The target is prefoldin subunit 4 from Lophotrochozoa, part of a chaperone complex that captures unfolded proteins. The binding site spans two helical stretches and the strand and loops between them, with hydrophobic side chains at its center and charged ones around the rim.

Target sequence: MAATMKNSDTDTQVTYQDQQKINKFARNNARLQDLRDEEENKKKELQNLEDAADEILMLEDGDDSIPYPLFIRSFSIGEVFVSLNAESTGEMLEKAKLRVQEEMKEIDSQCEVHKQILQDLKVELYAKFGNNINLEADDDS

The starting design is a helical minibinder of 70 residues: MSEEELARELRAAAEALLRRLEEKARRGEASEGDLEIIRILRKYLNAPEPPTAEQGVQVMAEMMRIRRRR

Backbone model:
């Protein structure tokens, strides 16, 4: 639980509305953490696509220049991937990279929404409860 | 090569690879990497919608990553 009350022998009462704010803080903090985990997975996915593109680029080109439309480059993952068109595959990898980047941009936008909500709630809850509440949020990214 | 043709080639290659890996697994010879690739290929080939070429290259890149682990 990212938001907990430390001490209840103050004269400050926890109302139902206060409990709702505490619960909202916890939900938004959990969502923010889920989004950061998703972003880390997207970074790994992007790196993986970049590595695949680099590996395809290292395939030997048999011609000095390749007339449009394409040359075909044998590409082995085990014994099965022997005849992929390297240019078409490279174009599709670039498209996949752009999609992952766009998804990361959306994740960043969602993170900013949750960060603002957490900041607003932090101000309200600390103003009322001070040292009697613990707000453990990962909102420093 | 068209996106549709690439998608078909990637799917056909994935099917052939899955068959070979499943046979290897039945013989008790599959590595942890092989089992991970089997899981990925089953998910890709059994998707409720036909995979796009983009999805196919993503699977290809993931299998290449698994093979690079040592």
């Amino acid at each position: 639980m990212a938001a907990t009350m430390k001490n209840s022998d103050t004269d400050t009462q926890v109302t139902y509305q206060d409990q709702q704010k505490i619960n909202k803080f916890a939900r938004n903090n959990a969502r923010l953490q889920d989004l950061r985990d998703e972003e880390e997975n997207k970074k790994k996915e992007l790196q993986n696509l970049e590595d695949a593109a680099d590996e395809i680029l290292m395939l030997e080109d048999g011609d000095d220049s390749i007339p449009y439309p394409l040359f075909i480059r044998s590409f082995s993952i085990g014994e099965v991937f022997v005849s992929l068109n390297a240019e078409s595959t490279g174009e599709m990898l670039e498209k996949a990279k752009l999609r992952v980047q766009e998804e990361m941009k959306e994740i960043d936008s969602q993170c900013e929404v949750h960060k603002q909500i957490l900041q607003d709630l932090k101000v309200e809850l600390y103003a009322k409860f001070g040292n009697n509440i613990n707000l453990e949020a990962d909102d420093d990214s | 090569m068209s996106e549709e043709e690439l998608a078909r080639e990637l799917r056909a290659a994935a099917e052939a690879l899955l068959r070979r890996l499943e046979e290897k697994a039945r013989r008790g010879e599959a590595s942890e990497g092989d089992l991970e690739i089997i899981r990925i290929l089953r998910k890709y080939l059994n998707a409720p919608e036909p995979p796009t070429a983009e999805q196919g290259v993503q699977v290809m890149a993931e299998m290449m990553r698994i093979r690079r682990r040592r």

Nothing here is measured in a laboratory: structures are predicted, and each effect is judged by how the model rates the interface. Each design is made from, and compared with, the best one so far, called the current lead.

## Design 1: L6S

L6, in the binder's first helix, rests against target S88 and is changed to serine. The change is predicted to be severely damaging, and the start remains the current lead. The model no longer places the binder with confidence, which suggests that a small polar residue cannot supply the packing that leucine provides.

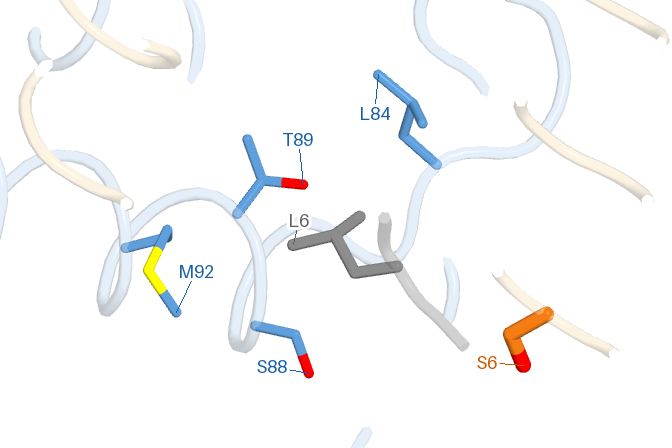
L6S laid onto the earlier pose, with the old side chain gray, the new one orange, and target L84, S88, T89 and M92 blue. Throughout, dashed lines are the polar contacts of just the one model drawn; the text goes by what most predictions agree on, which may be fewer bonds.

## Design 2: Q58F

In the binder's third helix, Q58 hydrogen-bonds to target E45 and touches A96. With phenylalanine here, the design comes out ahead in the prediction and becomes the current lead. The ring lies against target E45, L49, A96 and V100, so broader nonpolar contact probably outweighs the lost hydrogen bond.

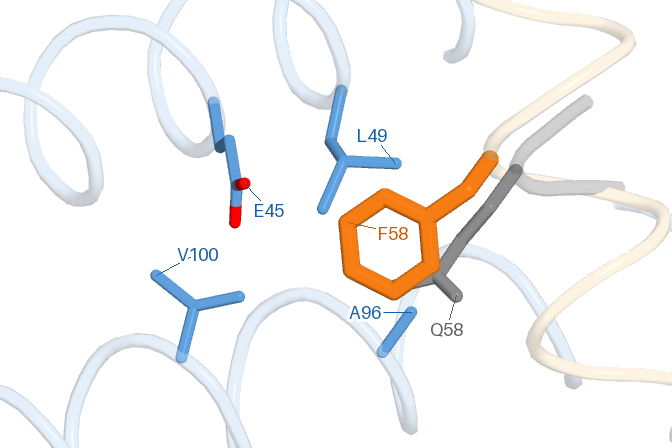
Q58F with target E45, L49, A96 and V100.

## Design 3: R67A

Binder R67, which leans on target F75, is shortened to alanine. The change is predicted to be advantageous and is carried forward. A67 only grazes target S74, so new contacts do not explain the gain. Removing a long, charged side chain from beside an aromatic ring may help.

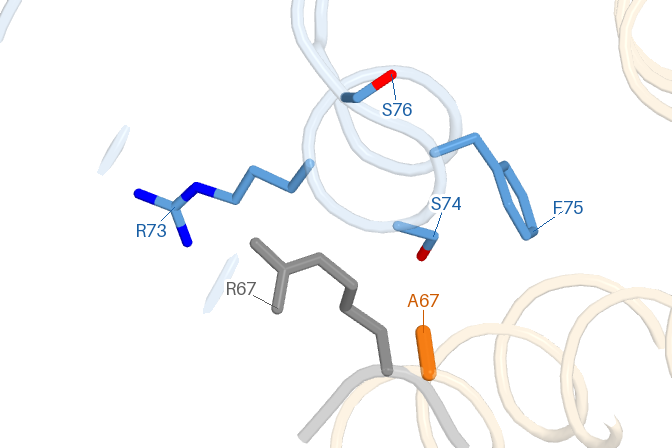
R67A with target R73, S74, F75 and S76.

## Design 4: R70Q

The binder's last residue, R70, has no stable contact with the target and becomes glutamine. The prediction is essentially unchanged, and the current lead stays. Glutamine finds no partner either, as might be expected of a loose chain end.

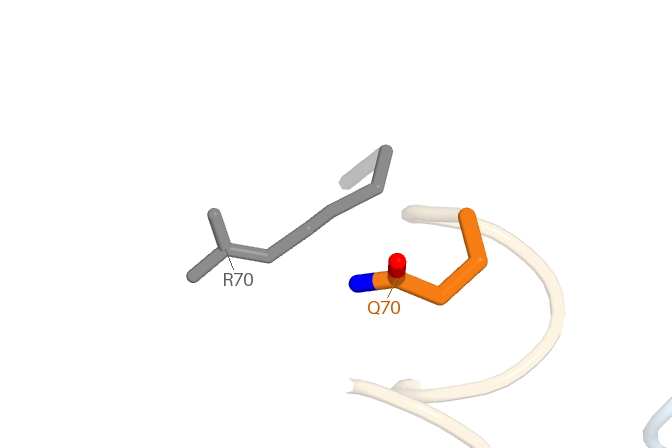
R70Q, with no target residue near enough to draw.

## Design 5: R65V

Valine replaces binder R65, a third-helix residue lying against target N48. By the model, this design is far less likely to bind, and it is set aside. V65 still touches N48, but binder E62 loses its hydrogen bond to that residue. Valine branches close to the backbone and suits helices poorly, so it may disturb the local geometry.

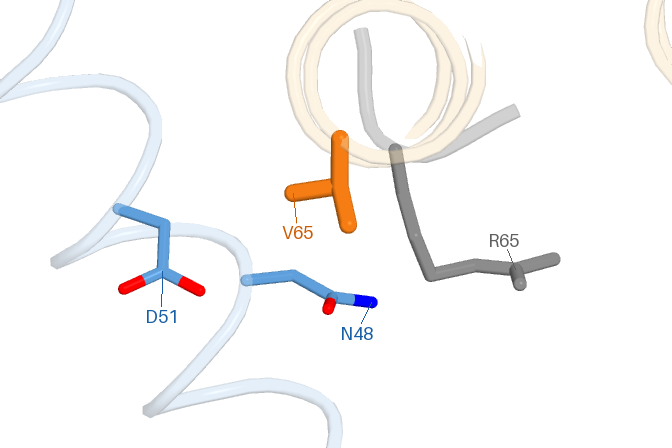
R65V with target N48 and D51.

## Design 6: A61M

Binder A61 sits against target N48 and L49 and is changed to methionine. The design falls far behind the current lead in the prediction and is dropped. No reliable binding arrangement emerges, probably because the helices approach too closely here to admit a long side chain.

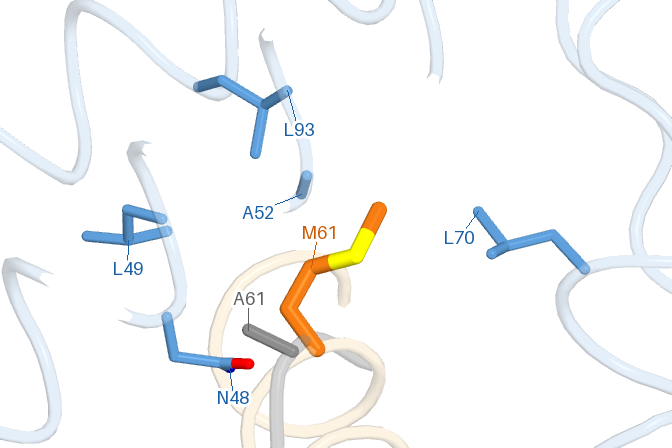
A61M with target N48, L49, A52, L70 and L93.

## Design 7: F58R and R65A

Binder F58, which contacts target E45, L49, A96 and V100, becomes arginine, while binder R65, beside target N48, becomes alanine. Together the changes are predicted to be advantageous, giving a new current lead.

R58 forms salt bridges with target E45 and E103 and still packs against L49 and A96. Arginine's nonpolar stem and charged tip appear to suit this mixed surface, despite the nearby positive charge of target K42. A65 keeps the contact with target N48. Binder E62 again loses its hydrogen bond, so that loss alone seems a weak explanation for the valine result, whereas alanine's better fit to a helix agrees with both outcomes. Neither change is tested alone, so neither can take the credit.

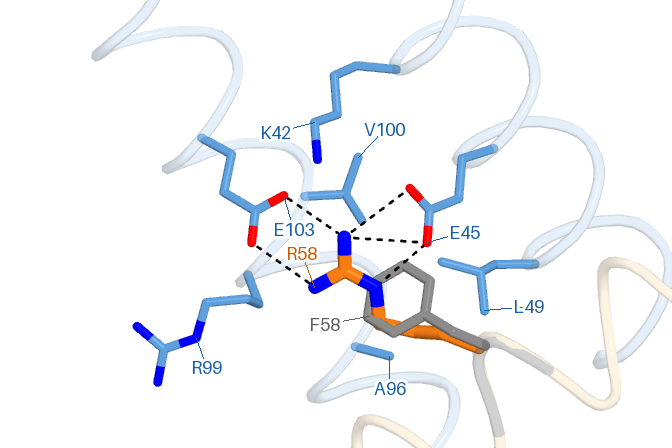
F58R with target K42, E45, L49, A96, V100 and E103.

## Design 8: Y44L

Y44, in the binder's second helix, makes no lasting contact with the target. Leucine in its place is predicted to be tolerated, without displacing the current lead. L44 also stays off the interface, which likely explains the indifference.

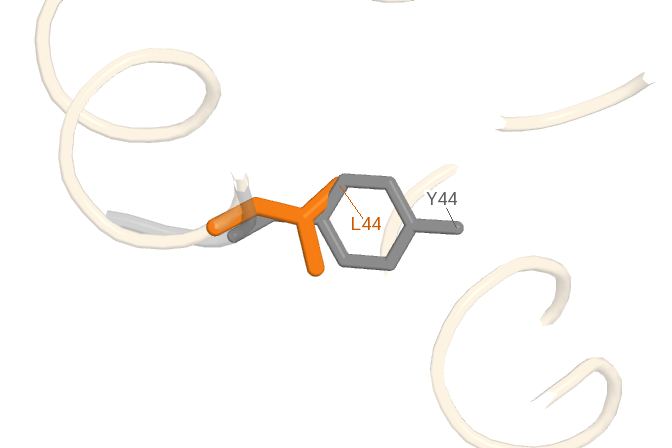
Y44L, with no target residue close enough to show.

## Design 9: A13W

A13, in the binder's first helix, just brushes target V82 and is enlarged to tryptophan. The design comes out level in the prediction and is not adopted. W13 reaches target F71 and L84, while binder M60 gains contact with target F71 and binder R68 packs against target D51. There seems to be room for bulk, but more contact need not mean a better design.

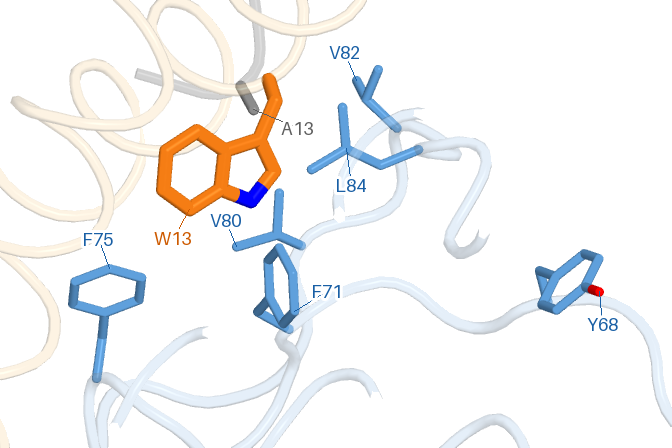
A13W with target F71, V82 and L84 among its neighbors.

## Design 10: E54R and R68G

Binder E54, which touches target A96 and forms a salt bridge with R99, becomes arginine. Binder R68, paired with target D51 and E55, becomes glycine. The model rates the result much less likely to bind, so the current lead stands.

R54 lies along target M92, K95, A96 and R99 without a salt bridge, and G68 has no stable target contact. Lost charge pairs, repulsion from the target's basic residues and glycine's tendency to loosen helices could all contribute.

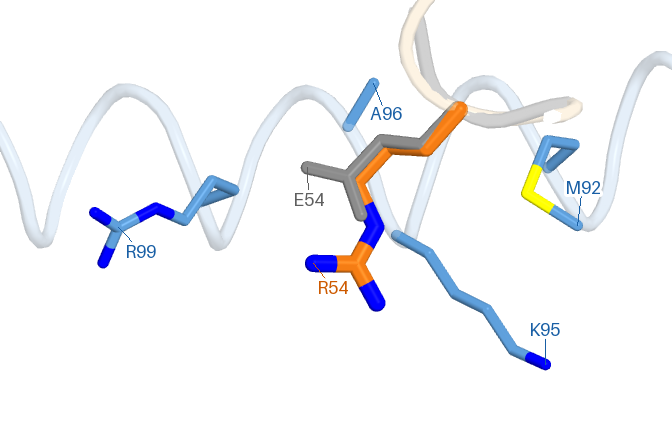
E54R with target M92, K95, A96 and R99.

## Design 11: M64F

Phenylalanine replaces binder M64, which nestles against target A52, E55 and F71. The change is predicted to be neutral and is not kept. The ring contacts target F71, I72, I77 and F81. Binder M63 also reaches target F81, and binder R20 gains a salt bridge with target E79. One packing arrangement apparently substitutes for another of similar value.

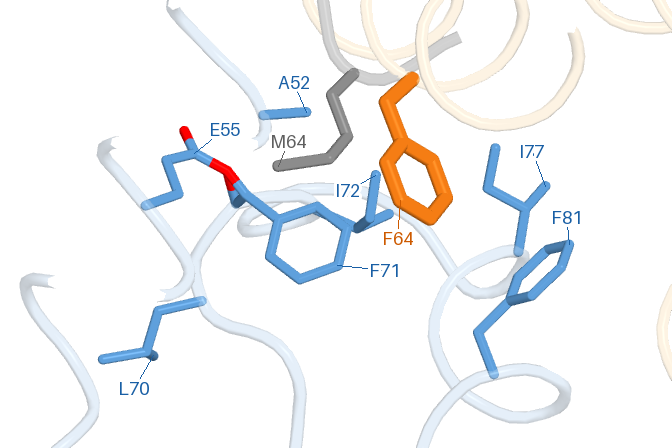
M64F with target A52, E55, F71, I72, I77 and F81.

## Design 12: A12G

Binder A12 has no persistent target contact and is changed to glycine. By the model, binding is about as likely as before, and the current lead is retained. G12 is also clear of the target, and the first helix seems able to absorb the added flexibility.

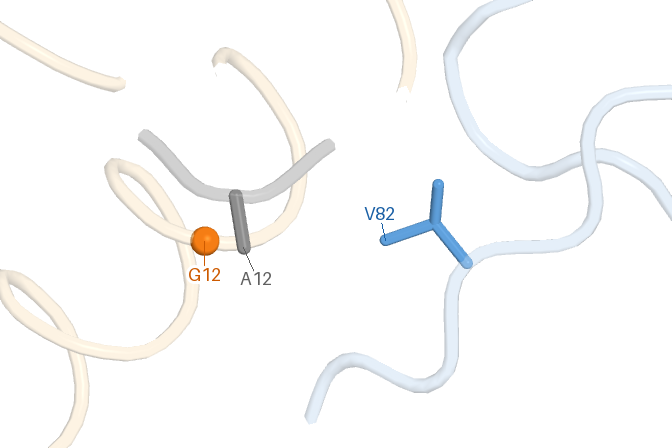
A12G with target V82.

## Design 13: E54Q

Binder E54, the neighbor of target A96 and charge partner of R99, now becomes glutamine. This is predicted to be tolerated, though the current lead keeps glutamate. Q54 touches target M92, A96 and R99 without the salt bridge. That bridge therefore looks dispensable, pointing to charge reversal, R68G or both as the problem in design 10.

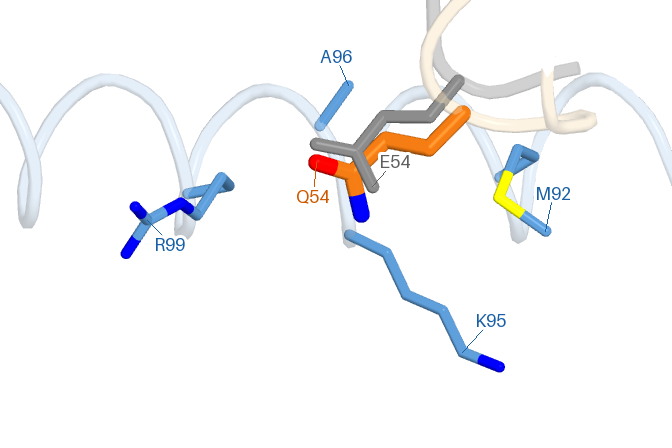
E54Q with target M92, K95, A96 and R99.

## Design 14: L10W and I37F

Binder L10, against target L84, becomes tryptophan, and binder I37, a second-helix residue without steady target contact, becomes phenylalanine. The pair comes out behind in the prediction and is discarded. W10 still meets target L84 and F37 reaches target I77, but binder M1 loses contact with target N85. The added bulk may alter how the binder sits, although the two effects cannot be separated.

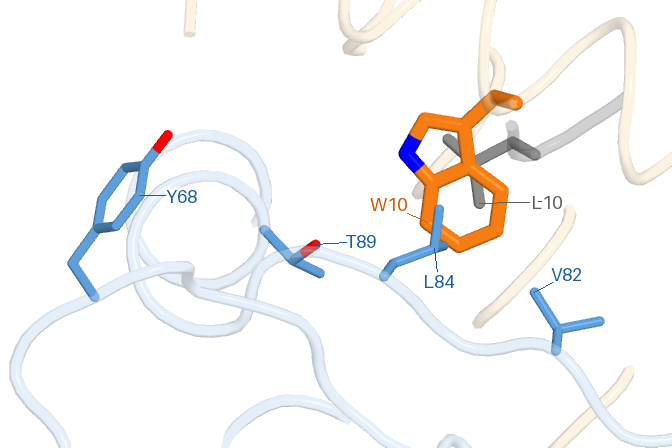
L10W with target Y68, V82, L84 and T89.

## Design 15: A53I

A53, in the binder's third helix, rests on target M92 and is changed to isoleucine. The change is predicted to be damaging, leaving the current lead in place. The binder shifts, and I53 scarcely reaches M92. Binder R58 and R68 gain packing against target E45 and E55, respectively, but binder M1 loses its packing on target N85 and S88, as does binder E3 on target M92. The larger side chain plausibly wedges this end of the interface apart.

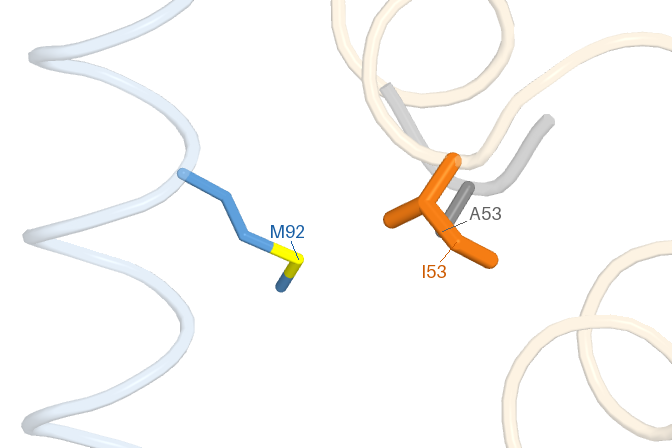
A53I with target M92, the old binder laid onto the new pose.

## Design 16: R68K

Lysine replaces binder R68, which forms salt bridges with target D51 and E55. The design ties with the current lead in the prediction and is not taken forward. K68 keeps the bridge to E55, while binder L17 loses contact with target I77. A positive charge near this acidic patch may be sufficient, whichever residue carries it.

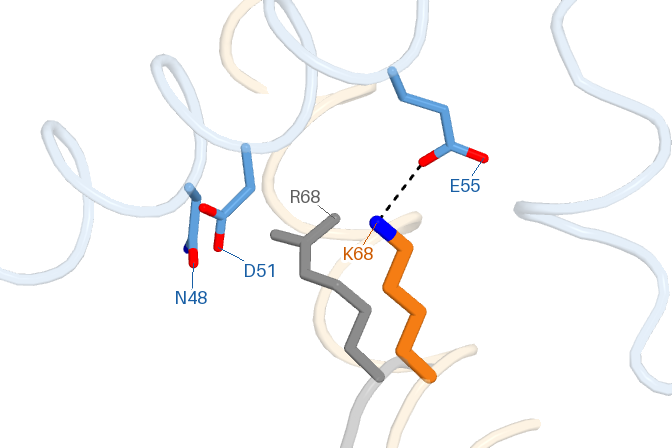
R68K with target N48, D51 and E55.

## Design 17: R20Q and M63L

Binder R20, which lies against target I77, becomes glutamine, and binder M63, in glancing contact with target F75, becomes leucine. The pair is predicted to be tolerated, and the current lead holds. Q20 lies along target G78, E79 and V80 and hydrogen-bonds to the E79 backbone. L63 has no regular target partner, while binder L17 gains contact with target F75. This edge of the site seems to accept alternative arrangements.

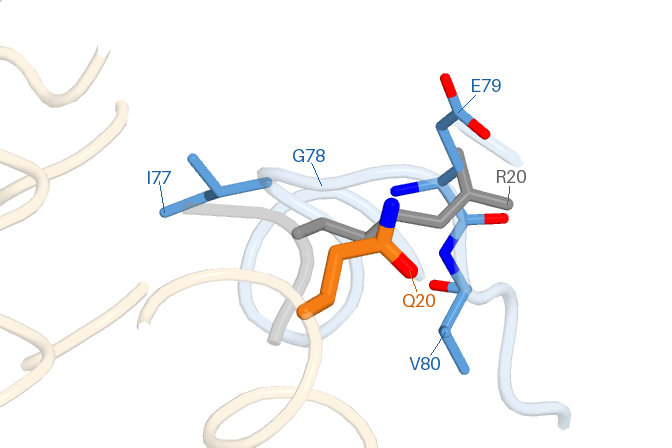
R20Q with target I77, G78, E79 and V80.

## What the target asks of a binder

The best overall is design 7, which comes out far ahead of the start in the prediction and has a confidently modelled interface. It differs from the start by Q58R, R65A and R67A.

Final sequence: MSEEELARELRAAAEALLRRLEEKARRGEASEGDLEIIRILRKYLNAPEPPTAEQGVRVMAEMMAIARRR

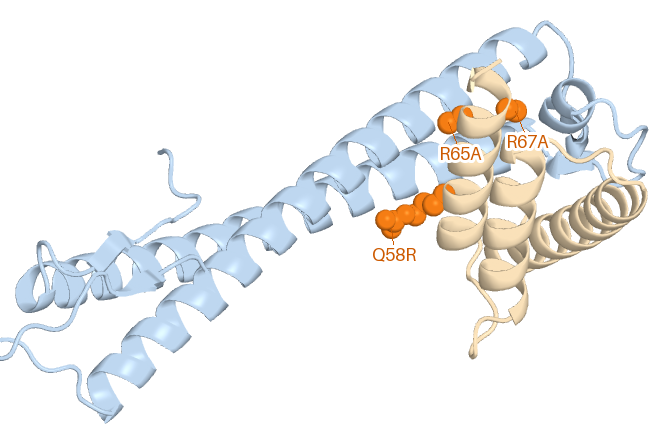
The final complex, with the target pale blue, the binder pale orange, and side chains that differ from the start as orange spheres.

The predictions favor an interface carried by the binder's third helix, where V57, M60 and M64 cover a largely nonpolar surface including target A52, F71, M92 and L93. The first helix supports it, with binder L6 against target S88 and M92, and binder L10 against target L84. Binder positions 53 and 61 are best left as alanine, whereas 13 and 64 accept aromatic rings without benefit.

At the rim, the model prefers a side chain at binder position 58 that reaches target L49 as well as A96. The best design uses arginine, which also pairs with target E45 and E103, together with alanine at binder positions 65 and 67. Either arginine or lysine suits position 68, facing the target's acidic patch, and either glutamate or glutamine suits 54.

The predictions argue against a small polar residue at binder position 6, bulk at 53 or 61, valine at 65, and large aromatics at 10 and 37 together. They also disfavor reversing the charge at 54 while removing the side chain at 68.